Side-chain swaps in an antibody Fv modelled against a Kribbella KTSC domain-containing protein

The target is a KTSC domain-containing protein from Kribbella, possibly a single domain of it.

Target sequence: MTTVAAVPQPAVCRVRVWFGEHVIADYTAEPALAMKYQAGMTRRFASLRVTIEPAVTAVRPSAGDS

Starting Fv, with each chain numbered sequentially: VH: QVQLQESGPGLVKPSETLSLTCTVSGGSISDGNYLWGWIRQPPGKGLEWIGSIHGSGSTKYNPSLKSRVTISVDTSKNQFSLKMNSMTAADTAVYYCARLDIGRRSDGGFDLKLYFDYWGQGTLVTVSS VL: QSALTQPPSVSGAPGQRVAISCTGSSANTDTLELAHWYQQLPRTAPKLLIYGNNNRPSGVPDRFSGSQSGTSASLVITGLQPEDEADYFCQSDGDGDELVVFGTGTKVTVL

Predicted structure:
């Protein structure tokens, strides 16, 4: 029996605020702080795109439950 | 020290297009910490943001003016420009260019303060026949 | 275009304290999380006076200070001097599709 870990849980998330195609704010933090930052930037800049994504640190194969 | 200087005609006929240029010295228009803006002020009245541009060419405009405004950048000349179509007497104003500080932090992030730290001297544009 | 609300004028004698309010919509208190202030002397371009609510650029006297609370920001001038007679504008992030919004402006008269 073999399992493969697809994607690790993110230790951090990255929030970006976009001016057209260019990033004008770029914040990386643990998920709770990143979501708070995203919410704040969305309130301040309703007309700008605000994105949040997990920061992928590693993909690690797993040999299953041992 | 960064300096900004507006140039262009002081008189525009009704229905014609205004064309202004801002020349930046003492700094680079391609500096990613800044946006570059146009602001106008009718005589005796307040300030109105027209729009802003990043050195890469991306823009954001005042919604009330968006349909007739184009801002562009020429990085080789360290300049950015304003075109405004269909000018009327209501567009008579002093036009300023200014630098908008994004607020970059030492760790590569941003505080995102968005304030105008350097202004040109302004140029009066009169719309008259 | 939206504008932040400021009193049209305030006045004070030399040495006195004046305060200028800058008020955004009460429905969107985040509009004034960061207020910036500009001084415009007669027939000159605006000049940055205060940024990020209470930071003074180099060369701005410490008698100028700013604060923010809720939907409102204030510029305070203590020790008012004749050269402080000017127009003062607040500015913040815009609402909706506006990136920035300016206040309506306040004329300070030194008596």
């Amino acid at each position: 029996m073999t399992t493969v870990a697809a994607v690790p849980q993110p230790a951090v998330c990255r929030v970006r605020v976009w001016f057209g195609e260019h990033v004008i704010a770029d914040y990386t933090a643990e998920p709770a702080l990143a979501m708070k930052y995203q919410a704040g930037m969305t309130r301040r800049f309703a007309s700008l795109r605000v994105t949040i994504e997990p920061a992928v640190t590693a993909v690690r194969p797993s040999a299953g439950d041992s | 020290q960064v300096q900004l200087q507006e140039s262009g005609p002081g008189l525009v006929k009704p229905s014609e297009t205004l064309s202004l240029t801002c020349t930046v010295s003492g700094g680079s228009i391609s500096d990613g910490n800044y946006l570059w803006g146009w602001i106008r002020q009718p005589p005796g009245k307040g300030l109105e943001w027209i729009g802003s541009i990043h050195g890469s060419g991306s823009t954001k405009y005042n919604p009330s003016l968006k349909s007739r405004v184009t801002i562009s950048v020429d990085t080789s000349k360290n300049q950015f420009s304003l075109k405004m179509n269909s000018m009327t007497a209501a567009d008579t104003a002093v036009y300023y260019c200014a630098r908008l500080d994004i607020g970059r932090r030492s760790d590569g992030g941003f505080d995102l303060k968005l304030y105008f730290d350097y202004w040109g001297q302004g140029t009066l544009v009169t719309v008259s026949s | 275009q939206s504008a932040l609300t400021q009193p049209p004028s305030v006045s004070g004698a030399p040495g006195q304290r004046v305060a200028i309010s800058c008020t955004g919509s009460s429905a969107n208190t985040d509009t004034l999380e960061l207020a910036h202030w500009y001084q415009q002397l007669p027939r000159t371009a605006p000049k940055l006076l205060i940024y990020g609510n209470n930071n003074r650029p180099s060369g701005v006297p410490d008698r100028f200070s700013g604060s923010q609370s809720g939907t409102s920001a204030s510029l305070v001038i203590t020790g008012l001097q004749p050269e402080d007679e000017a127009d003062y504008f607040c500015q913040s992030d815009g609402d909706g599709d506006e990136l920035v919004v300016f206040g309506t402006g306040t004329k300070v008269t030194v008596l």

All structures here are computed, and every statement about binding rests on a predicted score for the interface, not on measurement.

The first candidate, H:I53V, leaves predicted binding unchanged. (H: and L: mark the binder's heavy and light chains; unprefixed residues are the target's.) The model cannot place the starting Fv reliably, and the smaller valine in CDR-H2 only grazes F19. The starting design remains the running best.

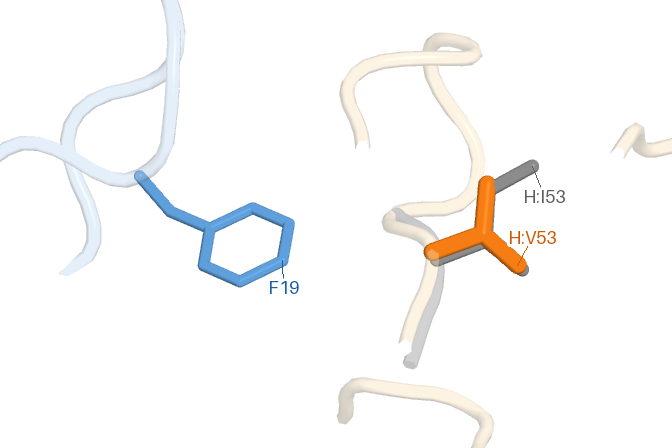
H:I53V beside target F19, with the old side chain in gray, the new one in orange and target residues in blue. In every panel, a dashed line is a polar contact in that particular model; the description keeps to bonds found in a majority of the models.

With H:G32S/H:S58D, predicted binding is improved, and this candidate becomes the running best. Where placement was previously uncertain, H:D58 in CDR-H2 now lies against F19 and G20 and hydrogen-bonds to the backbone of E21. H:S32 in CDR-H1 makes no lasting contact. A carboxylate is well suited to accept a bond from a loop's exposed amide, so H:D58 is the likelier contributor, although neither swap is tested alone.

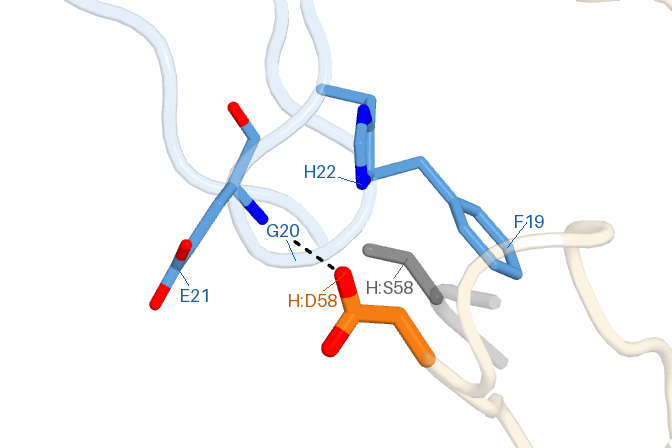
H:S58D with target residues F19, G20, E21 and H22.

H:R104K ranks about level with the running best and is not kept. The arginine in CDR-H3 hydrogen-bonds to the backbone of the strand residue I24, whereas the lysine finds no steady partner. That bond apparently adds little, or its loss is offset.

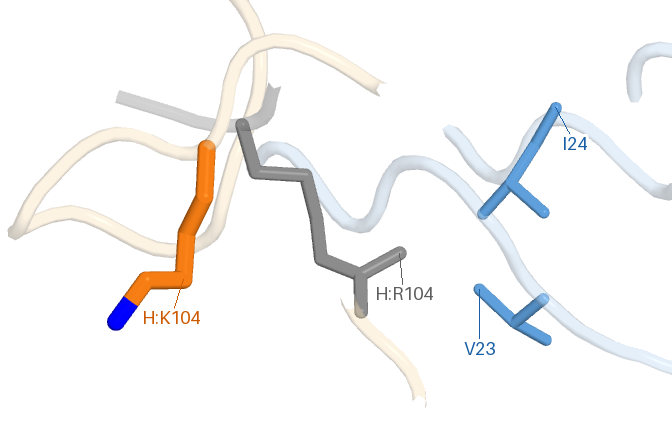
H:R104K with target residues V23 and I24.

L:L34Y outperforms the running best in silico and replaces it. The leucine in CDR-L1 has no consistent contact with the target, but the tyrosine rests against the helix residue R44. An aromatic face is a good partner for arginine's flat, charged guanidinium group, which plausibly explains the gain from this single swap.

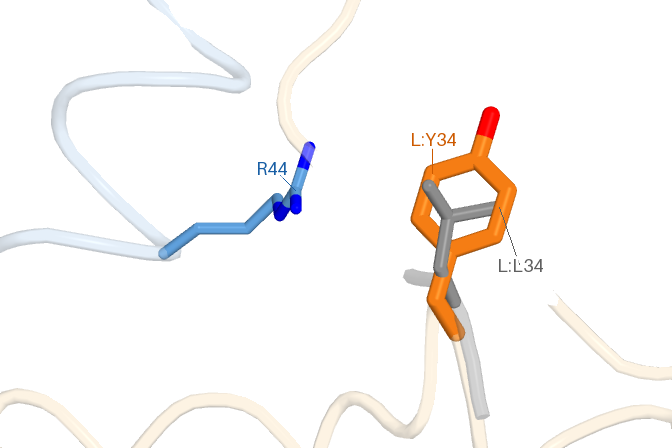
L:L34Y with target residue R44.

The candidate H:L35R/H:T59E/H:L112Y/H:L114M is far less likely to bind, by the model, and is discarded. The Fv adopts a different pose. Previously, H:L112 in CDR-H3 nestled among V17, I24, A25, M41 and F45, with a backbone hydrogen bond to R44; the tyrosine holds none of these. H:R35 gives up the leucine's packing against F19 for a bond to the R44 backbone, H:M114 meets R44 instead of F45, and the faint contact at H:59 moves from F19 to A46. Bulk or charge in place of well-fitted leucines probably disrupts the hydrophobic centre, but the four swaps cannot be separated.

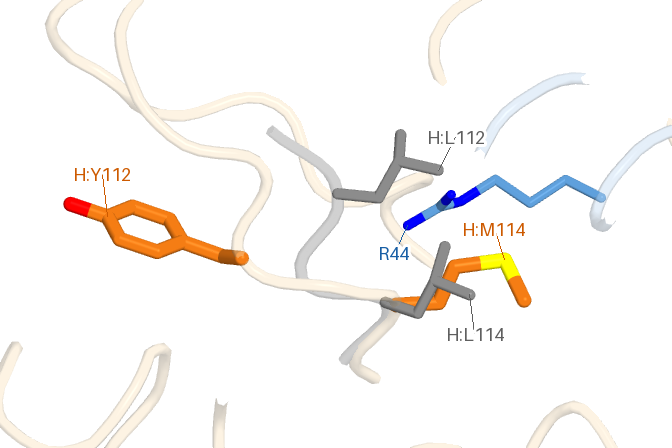
H:L112Y and H:L114M with target R44, the old binder overlaid on the new pose.

H:D58F/H:K60W/H:L114I/L:D97N ranks lower and is also set aside. H:F58 still covers F19 and G20, but its side chain cannot hydrogen-bond to E21. H:W60 keeps the lysine's contact with F19, loses L48, and bonds to S47 in place of the lysine's bond to that residue's backbone. H:I114 retains F45, and L:N97 brushes A46 instead of S47. The pose shifts: H:F110 gains I24 and M41, and L:E33 forms a salt bridge with R44, but H:I102 loses I24 and H:L112 loses V17 and I24. The two new aromatics may lever CDR-H3 out of its seat.

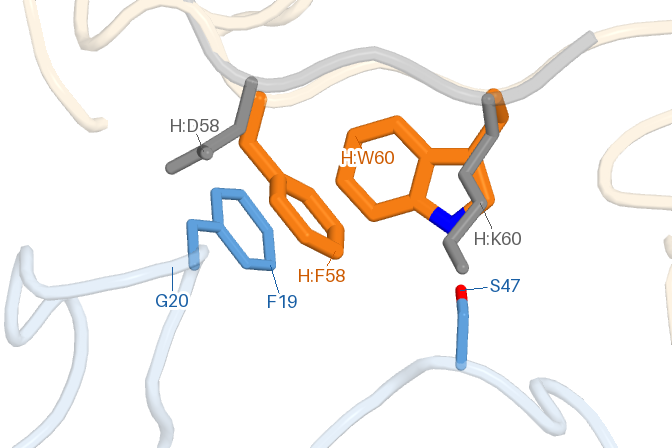
H:D58F and H:K60W with target F19, G20 and S47, the old binder overlaid on the new pose.

Predicted binding is essentially unchanged by H:L114F, so the leucine stays. The ring extends this CDR-H3 position's reach from F45 to I24 and L48 as well, while the backbone-to-backbone hydrogen bond between L:G96 and S47 disappears. The extra packing and the lost bond may cancel.

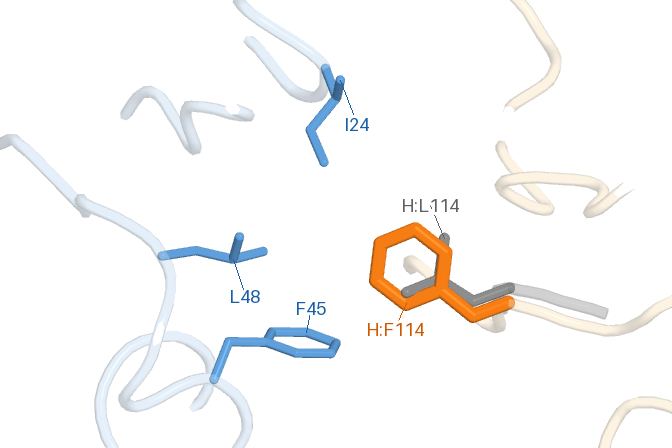
H:L114F with target residues I24, F45 and L48.

H:I53S/H:L114I/L:G94S/L:D97L is neither superior nor inferior by the score and is not carried forward. H:S53 skims F19 as the isoleucine did, and H:I114 preserves contact with F45. In CDR-L3, L:S94 sits more closely against R44 than the glycine, L:L97 trades a glancing contact with S47 for packing against A46, and L:L99 reaches F19. Again the bond from L:G96 to S47 is lost, and the added contacts bring no net advantage.

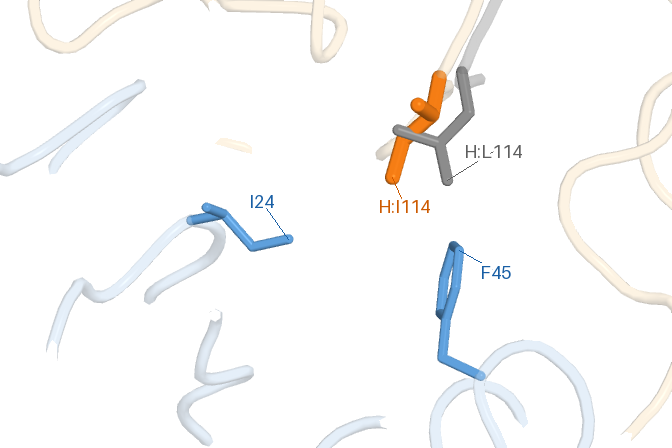
H:L114I with target residues I24 and F45.

H:F110G ranks higher and becomes the running best. The phenylalanine in CDR-H3 lay against A25 and Y27; the glycine gives up both and keeps only the backbone hydrogen bond to Y37. The contacts do not explain the improvement. Glycine may let the loop adopt a less strained conformation, which would make the backbone more important here than the ring.

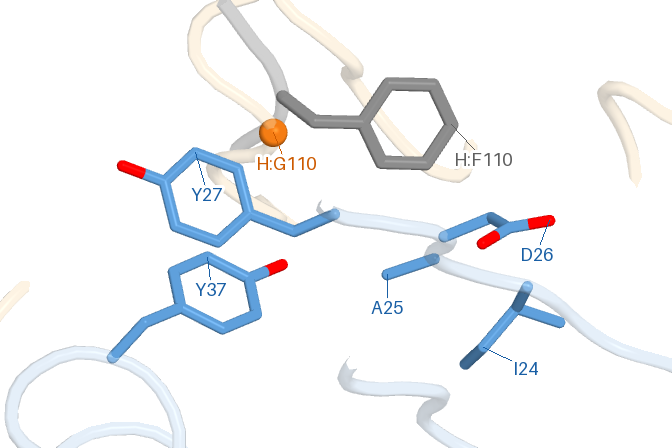
H:F110G with target residues I24, A25, D26, Y27 and Y37.

H:H54R/H:D58L underperforms severely in silico and is rejected. In the running best, H:H54 contacts F19 and H22 and hydrogen-bonds to H22, while H:D58 holds the E21 backbone. With both replaced, the model no longer settles on a dependable placement. A long cation and a nonpolar leucine appear to be poor substitutes at this turn of the target, although their separate effects are unknown.

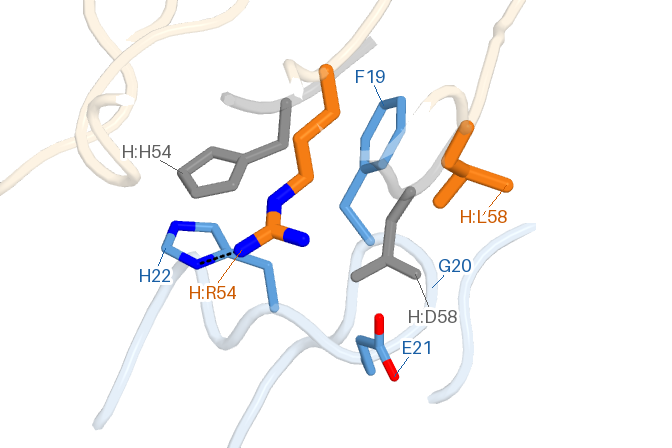
H:H54R and H:D58L with target residues F19, G20, E21 and H22.

Predicted binding is reduced by H:T59M/L:Y34Q, and the running best stands. Methionine at H:59 is as marginal to F19 as threonine was, but L:Q34 only brushes R44, where the tyrosine fitted closely. Together with the earlier result for L:L34Y, this points to the lost ring as the probable cause.

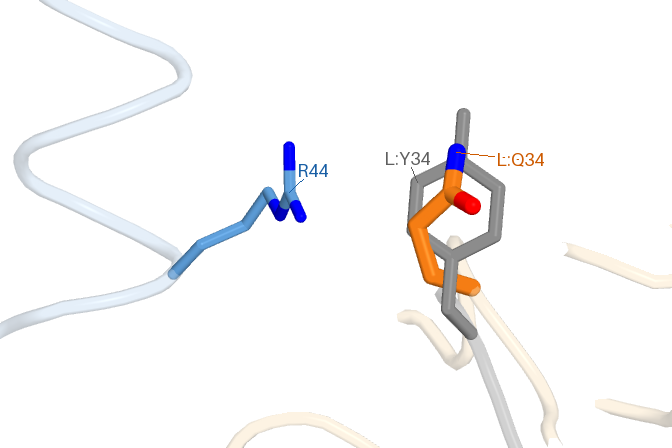
L:Y34Q with target residue R44.

H:G109S/H:K113L/L:T31I/L:E33D is superior by the score, and all four swaps are carried forward. In CDR-L1, L:D33 keeps the glutamate's contact with R44 and adds a salt bridge to R43, suggesting that the shorter acid positions its charge better. L:I31 grazes only R43, where the threonine grazed both arginines. In CDR-H3, H:S109 stays at the fringe of Y27 and Y37, and H:113 remains out of steady contact. Elsewhere H:R104 gains A25, while H:D111 loses its salt bridge to R44 and H:L112 loses V17. The new bridge is an appealing explanation, but no candidate isolates it.

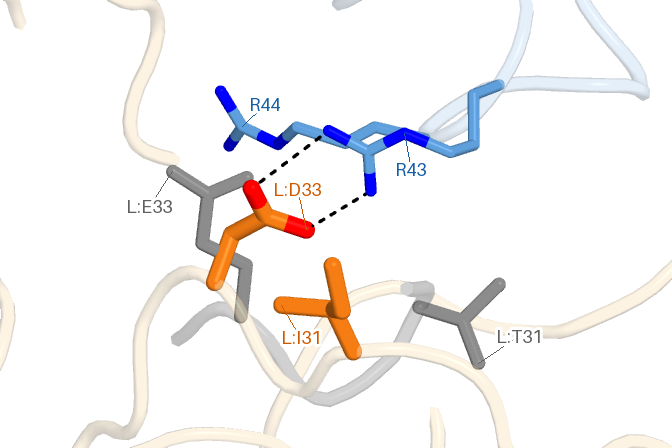
L:E33D and L:T31I with target residues R43 and R44.

The model rates H:I53W/H:L114M less likely to bind, and it is dropped. The tryptophan loses even the isoleucine's slight contact with F19, while the methionine still meets F45. H:S56 moves against H22, but H:H54 and the backbone of H:S32 lose their hydrogen bonds to that residue, and H:R104 leaves A25. Since smaller residues at H:53 were tolerated, the bulky indole may distort CDR-H2, though the methionine could also contribute.

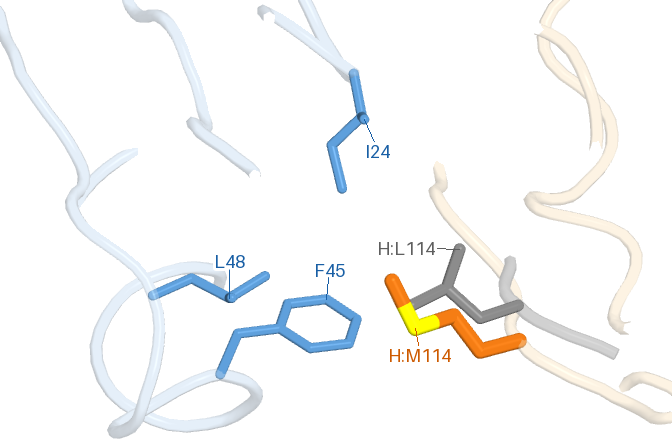
H:L114M with target residues I24, F45 and L48.

L:D97E makes no appreciable difference to predicted binding and is not adopted. Either acid in CDR-L3 lies just within reach of S47. Across the interface, H:S56 gains packing and a hydrogen bond with H22 as H:S32 and H:H54 lose their bonds to it. Losing those two bonds is therefore not necessarily costly, at least when another takes their place.

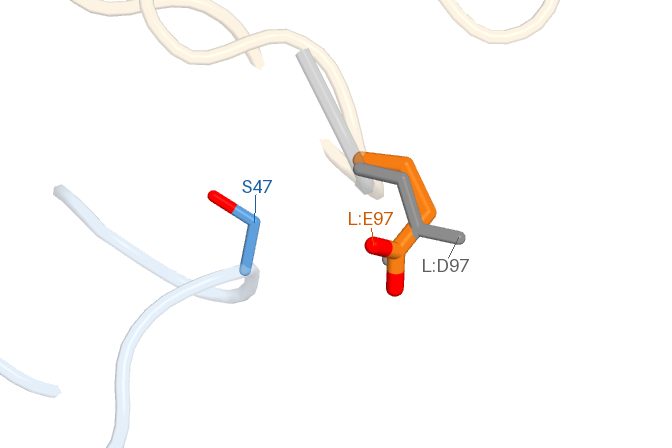
L:D97E with target residue S47.

H:S52W/H:H54T ranks far lower, leaving the running best in place. H:W52 presses against F19, which the serine scarcely reached. H:T54 still contacts F19 and H22 but lacks the histidine's hydrogen bond, and H:R104 loses A25. These modest changes do not fully explain so large a drop; crowding by the tryptophan and removal of the imidazole are both possible causes.

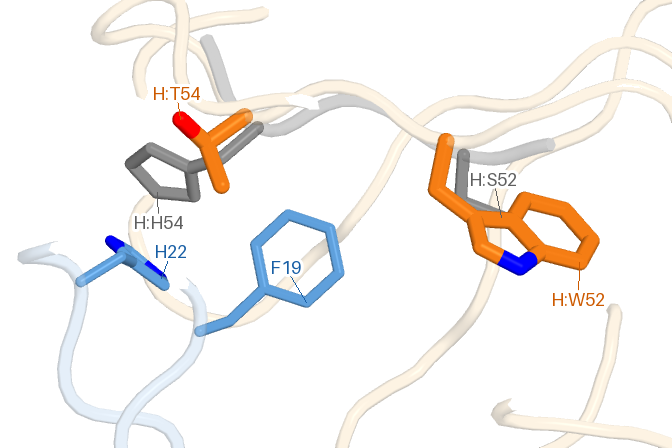
H:S52W and H:H54T with target residues F19 and H22.

H:D101A/L:V100L improves predicted binding and takes over as the running best. Neither position, in CDR-H3 and CDR-L3 respectively, engages the target steadily before or after, and the only contact change is that H:R104 leaves A25. The benefit is presumably indirect, perhaps through the way the two loops are supported, and cannot be assigned to either swap.

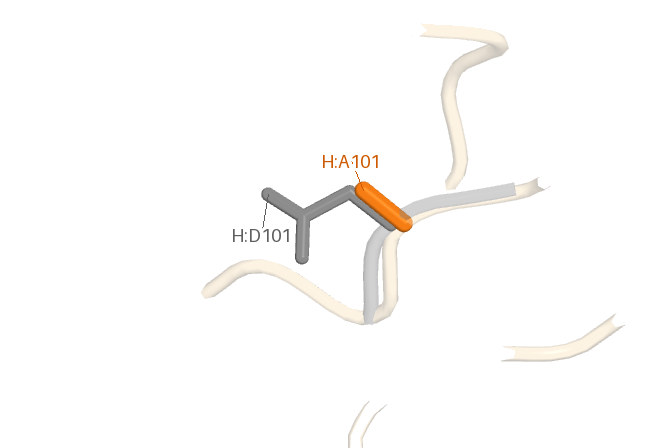
H:D101A, with no target residue close enough to be drawn.

On this new background, L:D97E again ranks about the same and is not retained. The glutamate skims S47 just as the aspartate does, and H:R104 regains A25. Acid length seems unimportant at this peripheral site.

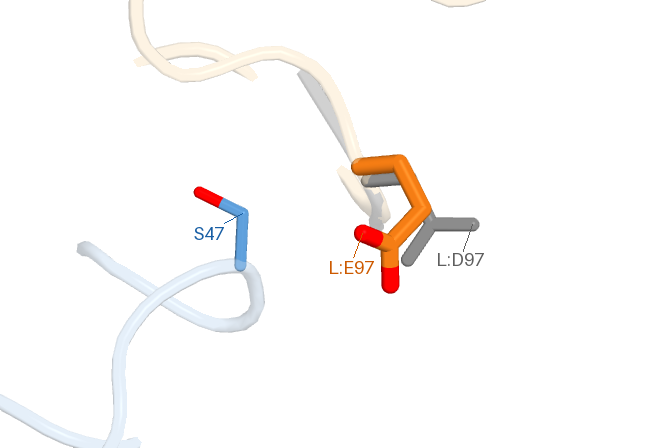
L:D97E on the updated binder, with target residue S47.

L:D30A performs on a par with the running best in silico, so the aspartate is kept. Neither side chain at this CDR-L1 position makes sustained contact, which suggests that its charge is dispensable. The contact between H:R104 and A25 reappears, again without evident benefit.

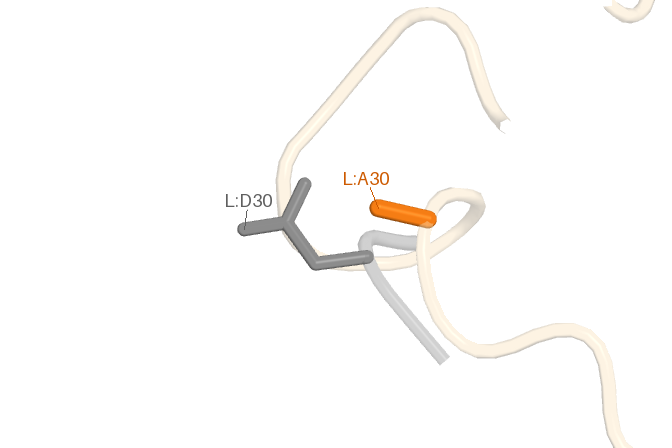
L:D30A, with no target residue close enough to be drawn.

The overall best design carries H:G32S/H:S58D/H:D101A/H:G109S/H:F110G/H:K113L and L:T31I/L:E33D/L:L34Y/L:V100L. Its predicted binding is greatly improved over the start, and its interface is modelled with confidence.

Final Fv: VH: QVQLQESGPGLVKPSETLSLTCTVSGGSISDSNYLWGWIRQPPGKGLEWIGSIHGSGDTKYNPSLKSRVTISVDTSKNQFSLKMNSMTAADTAVYYCARLAIGRRSDGSGDLLLYFDYWGQGTLVTVSS VL: QSALTQPPSVSGAPGQRVAISCTGSSANTDILDYAHWYQQLPRTAPKLLIYGNNNRPSGVPDRFSGSQSGTSASLVITGLQPEDEADYFCQSDGDGDELLVFGTGTKVTVL

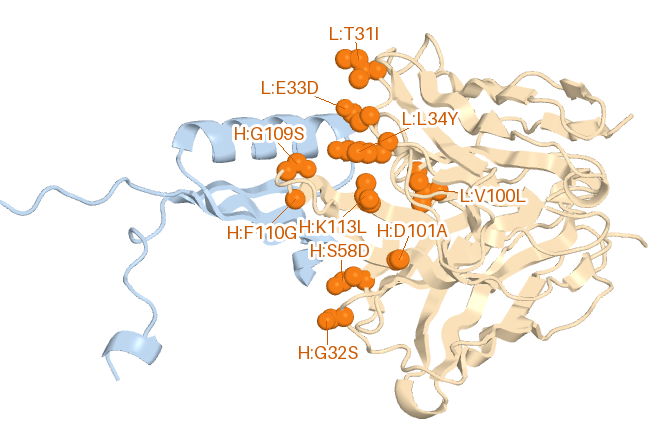
The final complex, with the target in pale blue, the binder in pale orange and side chains that differ from the start as orange spheres.

The predictions favor a binder that covers the target's hydrophobic face with medium-sized aliphatic side chains. H:L112 is central, contacting V17, I24, A25, M41 and F45 in the final model while its backbone bonds to R44. Around it, H:I102 meets I24, H:L114 meets F45, H:L35 meets F19 and L:L99 meets L48; H:114 also accepts phenylalanine. Beside H:D111, which lies against M41, glycine is preferred to phenylalanine at H:110, whose backbone bonds to Y37.

At the edges, the model favors compact polar groups and backbone hydrogen bonds. The stretch from F19 to H22 is held by H:H54, H:S56 and H:D58, and the loop at S47 and L48 by H:K60 and the backbone of L:G96. The helix arginines suit acids and an aromatic ring: L:D33 pairs with R43, L:D93 pairs with R44, and L:Y34 lies against R44.

The predictions argue against removing that tyrosine, replacing H:H54 or H:D58, introducing large aromatics into CDR-H2, or putting bulk or charge in place of H:L112 and H:L35, though most of these warnings come from combined swaps. Additional contacts do not reliably raise predicted binding, and changes that remove a side chain or lie outside the contact surface sometimes do.